# Fitting a minibinder to a Lactobacillus DUF1934 protein

Our target was a DUF1934 domain-containing protein from Lactobacillus: MKKEDRVKVLEIDSETGIETKYLLNSYKFIAEEIEDKYFYIDTFSVCGQNYDVIYRDENKSIFVAHPKVSLINSKGKELLYGSRFIFSRSTNPRKSDYQISLSNEDIKILKSRIKFHLDNKTGRTNIIIKVSQKKKI

We started from this 83-residue minibinder: SIDVVVDLTDLSADAAPAEIFNRIRRAIKRAIRESGEDDVKLALTKRSLEHFDDAGRGEDIAEVVNRIQKKFGLDELLVDAGN

Computed backbone of the complex, before any changes:
């Protein structure tokens, strides 16, 4: 598959919500978007399709006072959490060092798994997306 | 313990830190998965270190290695003299 210059992604941000956007398809520009030049990429499945999930490592303590985005499994276990996650399409196994655009179907699938949760105790709205755990041996 | 030997010479000398970081991270995760051994020692090939040193990227590699060591609880970096 030929590398796309711009890649269509779904960004989930704890403060600004959900946005479909195009990013320049280079690690330099992705690092700027995720605000970490040492960002992580992991693969998760949603409805039988694999997605790259781009995120940064964040101190859990900041989420005492701030809303978060959580990736949870079908049993409700929190697999990842943070302020911002970027989803792109992946091949399985992960073999490329560039991102692949989401289709309209991918975006519909991902959005169908997102839930907004108002914490009545704090008044903050958290974002939850249900995923399957990445393949592990 | 197992030695995980990583060759980075197929990466551009201009590779972004995240590209190098995730290449090493992926190699370690694969080795643990395939061996069942969780006691890992990271080694970079001598050619990989020279590749980035020649481009003035030695500090970038040191920082990537530090982050990998912290992430996986590794104590030391080895240099694979075979490459």
């Amino acid at each position: 598959m030929k590398k796309e210059d711009r890649v269509k992604v779904l960004e989930i941000d704890s403060e600004t919500g959900i946005e479909t956007k195009y990013l320049l398809n280079s690690y330099k520009f992705i690092a700027e978007e995720i605000e970490d030049k040492y960002f992580y990429i992991d693969t998760f499945s949603v409805c039988g399709q694999n997605y790259d999930v781009i995120y940064r490592d964040e101190n859990k303590s900041i989420f005492v006072a701030h809303p978060k985005v959580s990736l949870i499994n079908s049993k409700g276990k929190e697999l990842l959490y943070g302020s911002r996650f970027i989803f792109s399409r992946s091949t399985n196994p992960r073999k490329s060092d560039y991102q692949i655009s989401l289709s309209n179907e991918d975006i519909k699938i991902l959005k169908s798994r997102i839930k907004f949760h108002l914490d009545n105790k704090t008044g903050r709205t958290n974002i939850i997306i249900k995923v399957s755990q990445k393949k592990k041996i | 313990s197992i030695d995980v030997v990583v060759d980075l010479t197929d990466l551009s000398a201009d590779a972004a830190p995240a590209e190098i970081f995730n290449r090493i991270r992926r190699a370690i995760k694969r080795a643990i998965r395939e061996s069942g051994e969780d006691d890992v020692k990271l080694a970079l090939t001598k050619r990989s270190l020279e590749h980035f040193d020649d481009a003035g990227r030695g500090e970038d590699i040191a920082e990537v290695v530090n982050r990998i060591q912290k992430k996986f609880g590794l104590d030391e970096l080895l240099v694979d003299a075979g490459n």

The site centred on the target's Tyr38 to Asp42, where a loop runs into a strand, with Tyr27 and Asp97 nearby. The binder met it mainly with its first and third helices. Every structure and outcome here came from prediction, and real binding may differ.

## Trial 1

We began with Ala18 to Ser and Arg23 to Glu, both in the binder's first helix. Ala18 had rested on target Tyr27 and Phe39, while Arg23 formed a salt bridge with target Asp97.

The mutations seemed to diminish predicted affinity sharply. No reliable complex emerged. Perhaps serine was too polar for the aromatic patch, or glutamate repelled the aspartate.

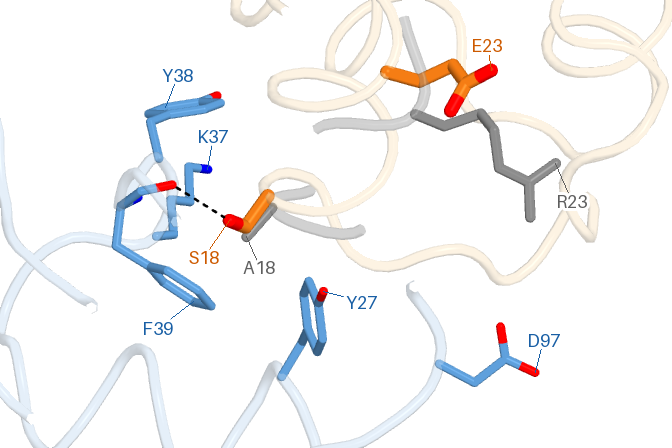
Ala18 to Ser and Arg23 to Glu near target Tyr27, Phe39 and Asp97, with old side chains gray, new ones orange and target residues blue. Here and below, any dashes link polar atoms that lie close in one sampled model; the text counts only contacts that most of the models share.

## Trial 2

Next came Glu19 to Val and Arg25 to Phe. Glu19 had touched target Tyr27. Arg25 had lain against target Tyr40, bonding to the Ile41 backbone and pairing with Asp42.

The resulting binder was predicted to be far looser, with no dependable placement. Phenylalanine could not supply arginine's polar bonds, though valine may also have hurt.

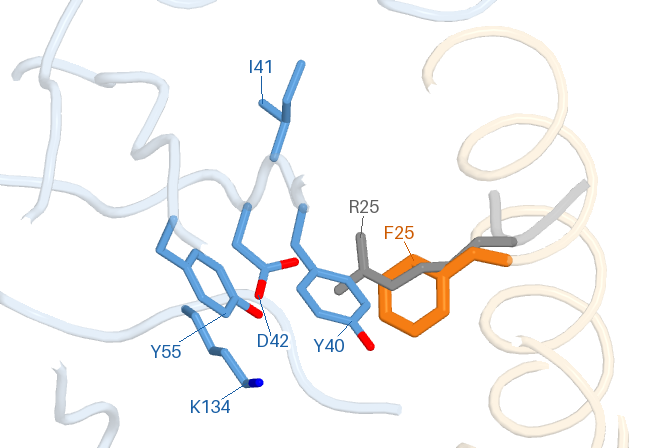
Arg25 to Phe beside target Tyr40, Ile41 and Asp42.

## Trial 3

This trial combined Arg33 to Pro, in a loop, with Leu78 to Gln, in a strand. Arg33 had leaned on target Ile137, and Leu78 had no lasting target contact.

Next to the starting design, the variant bound better in the model, and we kept both mutations. Pro33 only grazed target Lys136 and Gln78 stayed clear, but binder Asn22 and Arg26 settled against target Ile41. Proline may have helped indirectly by stiffening the loop.

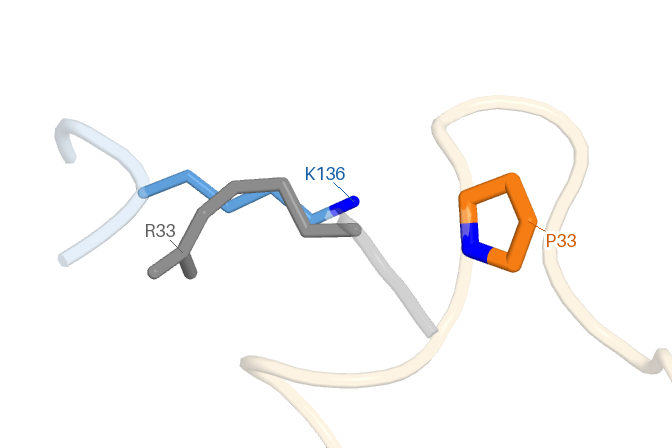
Arg33 to Pro near target Lys136, with the old binder laid onto the new pose.

## Trial 4

Then came Pro17 to Asp and Ile32 to Gln. Pro17, in the first helix, had rested on target Tyr38, and Ile32, in the loop, had a backbone hydrogen bond to target Lys136.

Given these mutations, the model expected greatly diminished binding and offered no convincing complex. Aspartate was plausibly a poor substitute for proline's ring against tyrosine.

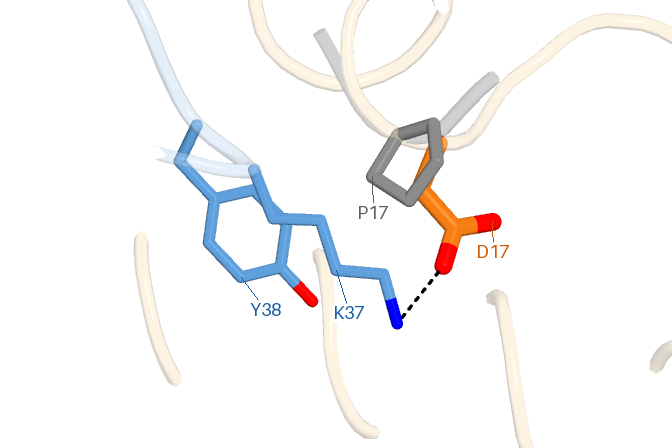
Pro17 to Asp beside target Lys37 and Tyr38.

## Trial 5

We tried Phe21 to Tyr and Asn22 to Glu, midway along the first helix. Phe21 had contacted target Tyr38 and Tyr40. Asn22 had hydrogen-bonded to the target backbone at Phe39 and Ile41.

Predicted binding strength seemed far lower than for the best design so far, and the placement was uncertain. Asparagine's amide both donates and accepts hydrogen bonds, whereas charged glutamate only accepts, which may have spoiled the backbone pairing.

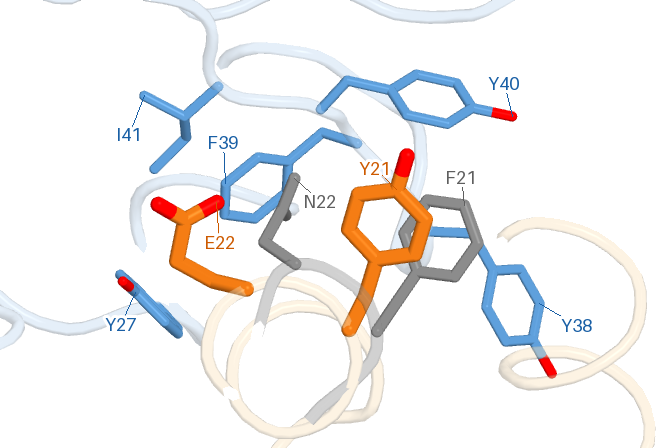
Phe21 to Tyr and Asn22 to Glu along target Tyr38 to Ile41.

## Trial 6

Here the mutations were Glu19 to Arg and Phe21 to Leu. Glu19 had touched target Tyr27 and the like-charged Asp97, while Phe21 met target Tyr38 and Tyr40.

Against the best design so far, this pair likely won on predicted binding by a wide margin, and both went forward. Arg19 lay against target Tyr27, Ser96 and Asp97, and Leu21 retained both tyrosines. Third-helix Asp60 and Arg67 gained salt bridges to target Lys37 and Asp36, respectively. Charge relief or a snugger fit of leucine could explain the gain.

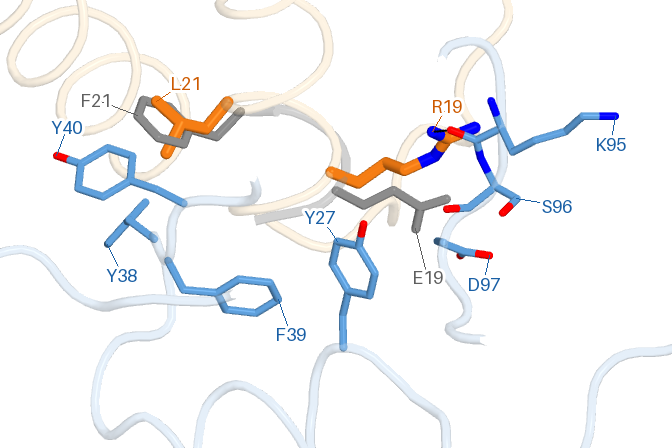
Glu19 to Arg and Phe21 to Leu near target Tyr27, Tyr38, Tyr40 and Asp97.

## Trial 7

Next were Asn22 to Gln and Arg25 to Lys. Asn22 had bonded to the backbone of target Phe39 and Ile41, and Arg25 had engaged target Tyr40, Ile41, Asp42 and Tyr55.

These mutations seemed to diminish predicted affinity. Gln22 lost target Phe39, and Lys25 lost target Tyr40 and Tyr55. Preserving the amide and the charge was apparently not enough when their shapes changed.

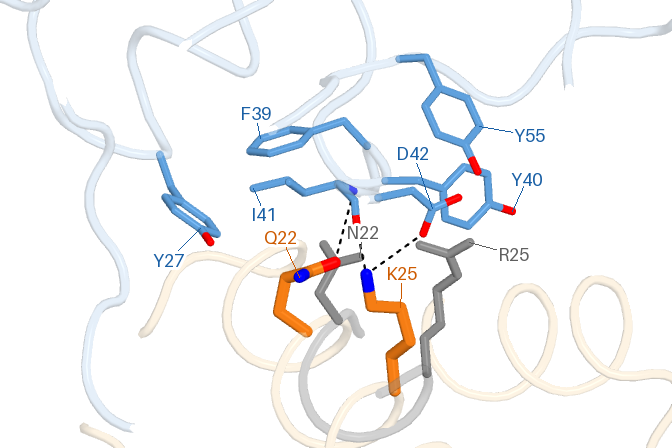
Asn22 to Gln and Arg25 to Lys beside target Phe39, Tyr40, Ile41 and Tyr55.

## Trial 8

This trial paired Arg19 to Glu, a reversal, with Arg25 to Tyr. Arg19 had touched target Tyr27, Ser96 and Asp97, while Arg25 reached target Tyr40, Ile41, Asp42 and Tyr55.

The result was predicted to be a tighter binder, and we carried both forward. Tyr25 lay against target Tyr40 and hydrogen-bonded to Asp42 and Tyr55, probably suiting a spot both aromatic and polar. Binder Arg23 and Arg26 paired with target Asp97. Glu19's return hinted that Leu21 had mattered in trial 6, though it was never tested alone.

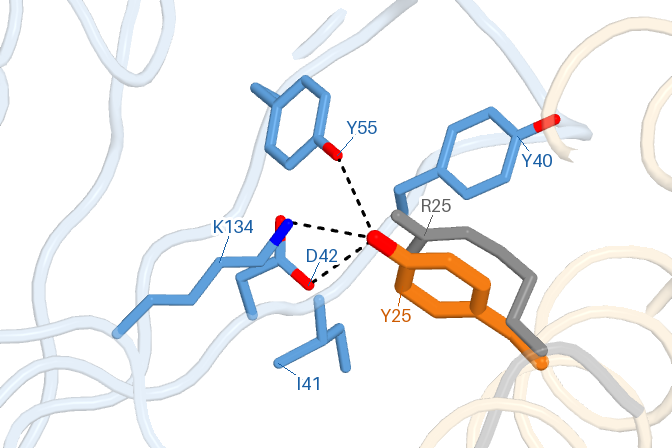
Arg25 to Tyr among target Tyr40, Asp42 and Tyr55.

## Trial 9

We moved to Ala18 to Glu and Lys71 to Ser. Ala18 had sat against target Tyr27 and Phe39. Lys71, in the third helix, had touched target Tyr40 and bonded to Tyr55 and Asp57.

Next to the best design so far, the variant bound far worse in the model, without a credible pose. Glutamate may have crowded the aromatic patch, and serine was probably too short to replace lysine.

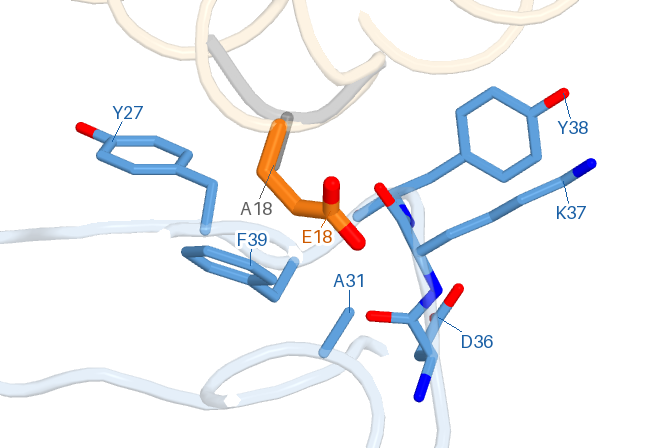
Ala18 to Glu near target Tyr27 and Phe39, with the variant laid onto the earlier design's pose.

## Trial 10

Then came Arg26 to Lys and Pro33 to Glu. Arg26 had paired with target Asp97 and touched Ile137, while Pro33 skimmed target Lys136.

Given these mutations, the model expected essentially unaltered binding, and neither was kept. Lys26 merely brushed target Ile41, and Glu33 bonded to the target's Lys136 backbone. The salt bridges to target Asp97 vanished, suggesting they were dispensable or compensated.

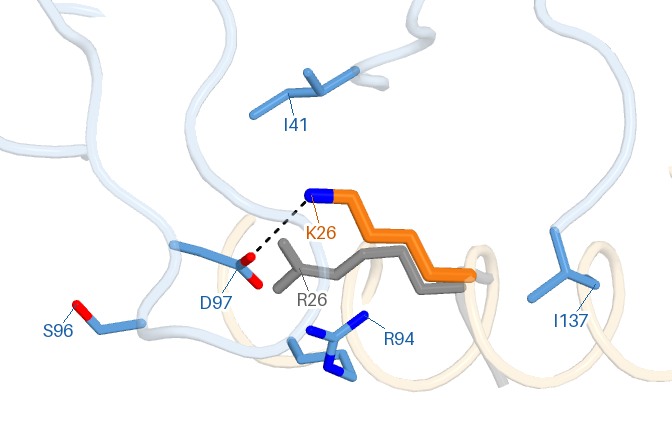
Arg26 to Lys near target Ile41, Asp97 and Ile137.

## Trial 11

We tried Glu19 to Phe and Arg23 to Ala. Glu19 had touched target Tyr27, and Arg23 had paired with target Asp97.

Predicted binding strength seemed lower than for the best design so far. Phe19 covered target Tyr27, Ser96 and Asp97, Ala23 made no lasting contact, and binder Arg26 lost its salt bridge. Covering an aspartate with a nonpolar ring while removing its partners may have been costly.

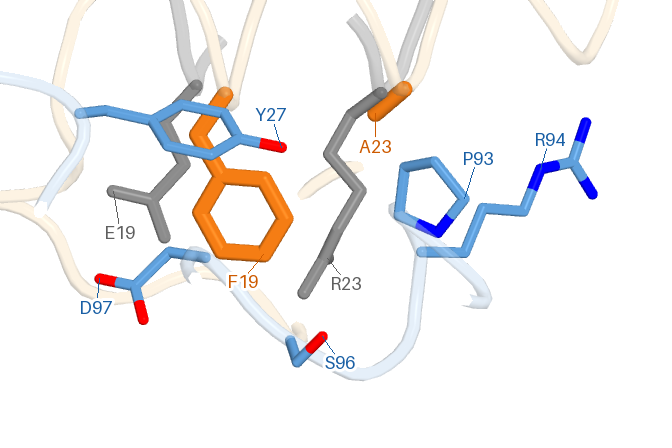
Glu19 to Phe and Arg23 to Ala near target Tyr27, Ser96 and Asp97.

## Trial 12

Next came Leu21 to Ala and, in the third helix, Arg67 to Gln. Both old residues had contacted target Tyr38 and Tyr40, and Arg67 had also paired with target Asp36.

Against the best design so far, the pair likely lost heavily on predicted binding. Each new residue retained only target Tyr38, and binder Ala16 and Ala18 left target Tyr27. Less bulk and a missing charge probably loosened the shared grip.

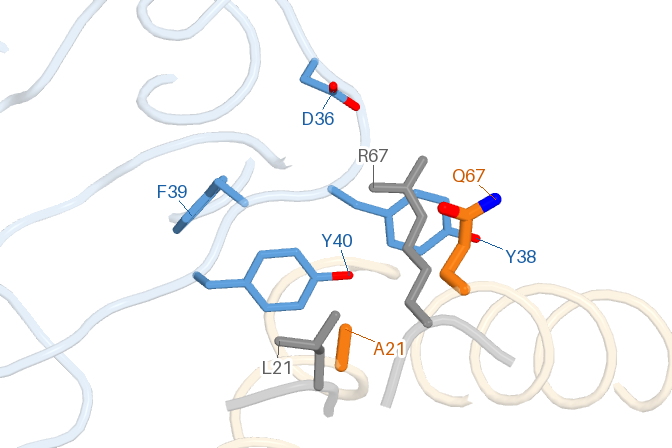
Leu21 to Ala and Arg67 to Gln beside target Asp36, Tyr38 and Tyr40.

## Trial 13

The mutations here were Tyr25 to Ile and Arg26 to Ser. Tyr25 had met target Tyr40, Asp42 and Tyr55, and Arg26 had reached target Asp97 and Ile137.

They seemed to diminish predicted affinity. Ile25 kept only target Tyr40, and Ser26 had no stable contact. As with phenylalanine earlier, position 25 may have missed having a hydrogen-bonding tip.

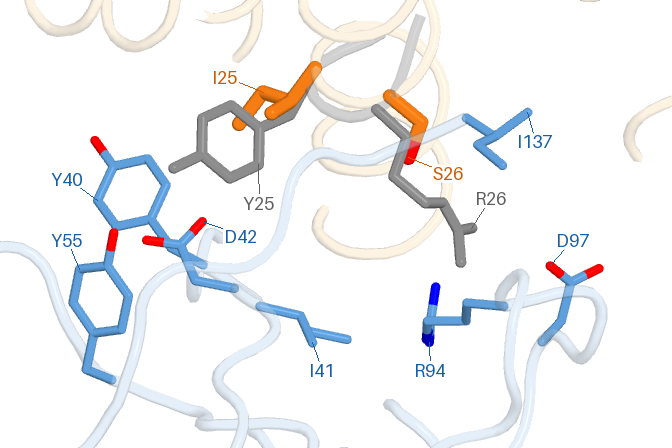
Tyr25 to Ile and Arg26 to Ser near target Tyr40, Asp42, Tyr55 and Asp97.

## Trial 14

We tested Leu21 to His and Arg67 to His. Both positions had engaged target Tyr38 and Tyr40, with Arg67 also reaching target Asp36.

The resulting binder was predicted to be much looser. His21 bonded to the target's Phe39 backbone and His67 to target Tyr40, but the Asp36 salt bridge disappeared, as did contacts from binder residues 16 to 18. The polar rings may have shifted the first helix.

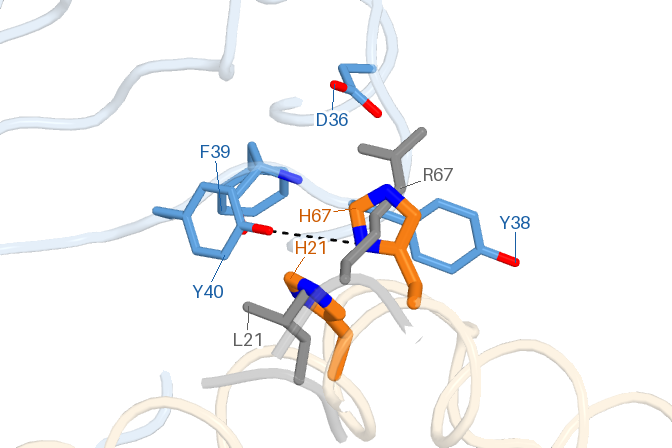
Leu21 to His and Arg67 to His beside target Asp36, Tyr38, Phe39 and Tyr40.

## Trial 15

This trial combined Asn22 to Tyr with Asp60 to Val. Asn22 had bonded to the backbone of target Phe39 and Ile41, while Asp60 only grazed target Lys37 and Tyr38.

Next to the best design so far, the variant bound much worse in the model. Tyr22 touched target Ile41 and Arg94 but gave up the backbone bonds, and Val60 remained marginal. The ring was probably too large for asparagine's job.

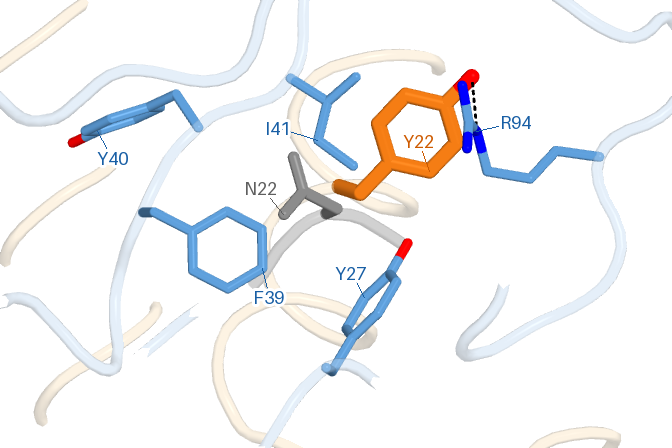
Asn22 to Tyr near target Phe39, Ile41 and Arg94.

## Trial 16

Next were Arg67 to His and Ile68 to Phe, both in the third helix. Arg67 had engaged target Asp36, Tyr38 and Tyr40, and Ile68 had just brushed target Tyr40.

Given these mutations, the model expected diminished binding. Phe68 pressed against target Tyr40, but His67 again lacked the salt bridge to target Asp36. The added packing apparently could not make up for losing arginine's reach and charge.

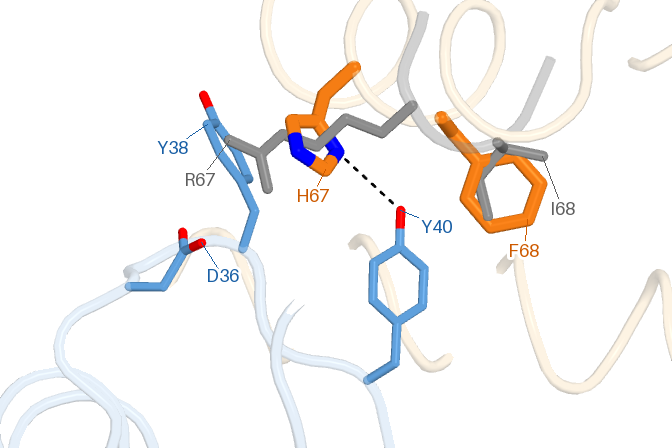
Arg67 to His and Ile68 to Phe beside target Asp36, Tyr38 and Tyr40.

## Trial 17

We tried Leu21 to Trp and Arg26 to Asp. Leu21 had nestled against target Tyr38 and Tyr40, and Arg26 had paired with target Asp97.

Predicted binding strength seemed far lower, with no trustworthy complex. Tryptophan may have overfilled the space, and aspartate may have repelled the target's Asp97.

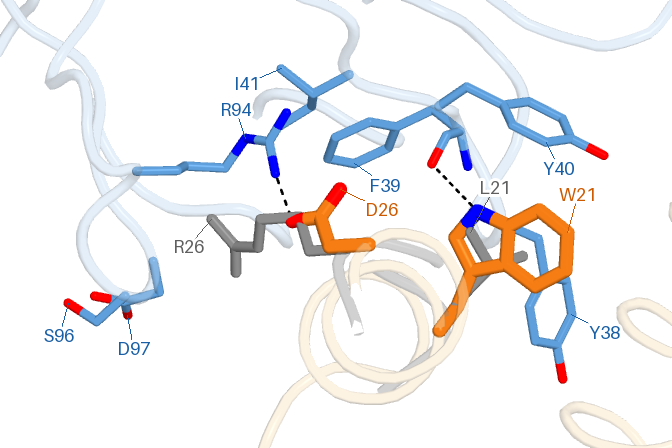
Leu21 to Trp and Arg26 to Asp near target Tyr38, Tyr40 and Asp97.

## Trial 18

Then came Lys29 to Asp, in the first helix, and Ile68 to Met. Lys29 had paired with target Asp42, and Ile68 lay at the fringe of target Tyr40.

Against the best design so far, the pair likely tied on predicted binding, and neither was kept. Asp29 paired with target Lys134 instead, and Met68 leaned on target Tyr40, while the bridges to target Asp97 dropped out. Position 29 apparently could find a partner with either charge.

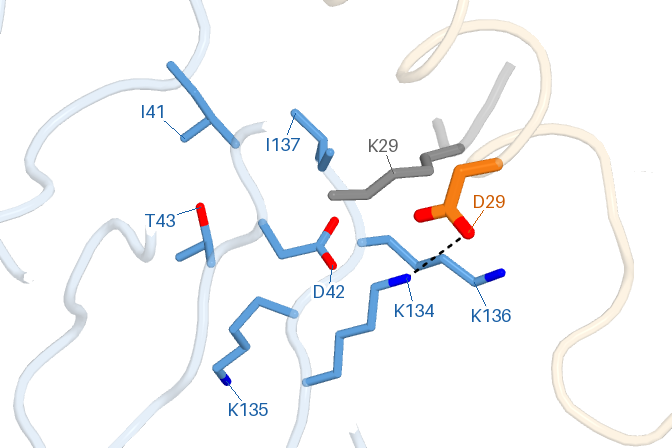
Lys29 to Asp near target Asp42, Lys134 and Lys136.

## Trial 19

Here we made Ala18 to Trp and Pro33 to Gln. Ala18 had fitted against target Tyr27 and Phe39, with a backbone hydrogen bond to Lys37. Pro33 had scarcely reached target Lys136.

The mutations seemed to diminish predicted affinity greatly, leaving no reliable pose. Since position 33 had tolerated glutamate, tryptophan's bulk so near the target backbone was the likelier cause.

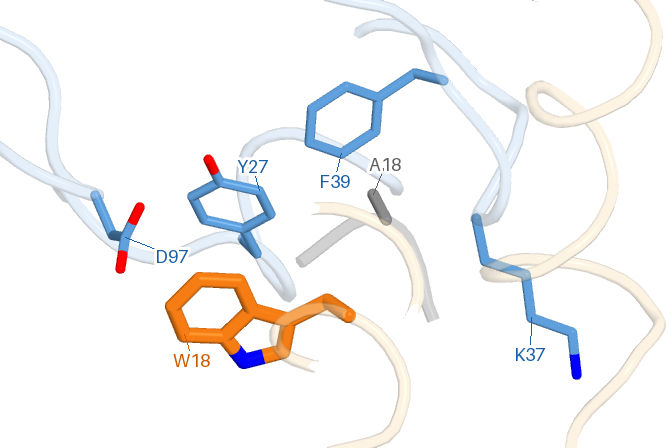
Ala18 to Trp near target Tyr27, Lys37 and Phe39, with the variant laid onto the earlier design's pose.

## What this target wants from a binder

The best design overall came from trial 8 and carried Phe21 to Leu, Arg25 to Tyr, Arg33 to Pro and Leu78 to Gln. It had a confidently modelled interface and was predicted to bind far better than the start.

Its sequence was: SIDVVVDLTDLSADAAPAEILNRIYRAIKRAIPESGEDDVKLALTKRSLEHFDDAGRGEDIAEVVNRIQKKFGLDELQVDAGN

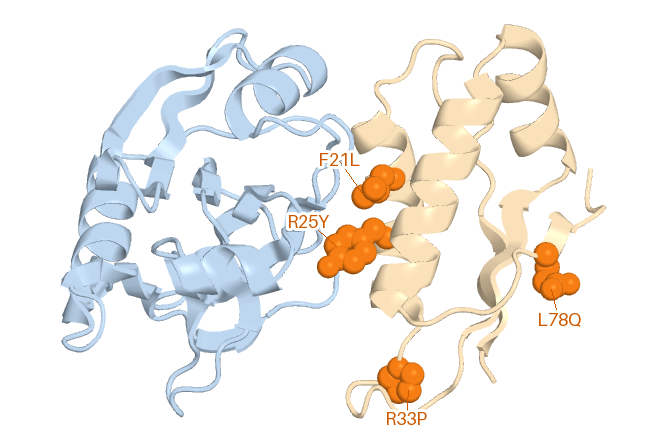
The final complex, with the target pale blue, the binder pale orange and side chains that differ from the start as orange spheres.

Mutations always came in pairs, so preferences at single positions remain inferences. On the first helix, the predictions favored proline at 17 against target Tyr38, and a small, nonpolar alanine at 18 against target Tyr27 and Phe39. They favored leucine at 21 between target Tyr38 and Tyr40, asparagine at 22 to bond with the target backbone, and tyrosine at 25 to combine packing with hydrogen bonds to target Asp42 and Tyr55.

On the third helix, they favored long, positive side chains: Arg67 for target Asp36, and Lys71 for target Asp57. Binder positions 29 and 33 looked more forgiving.

The predictions argued against bulk or polarity at 18, replacing Asn22, very small, very large or polar rings and residues at 21, a purely nonpolar residue at 25, and acids at 23 or 26 facing target Asp97.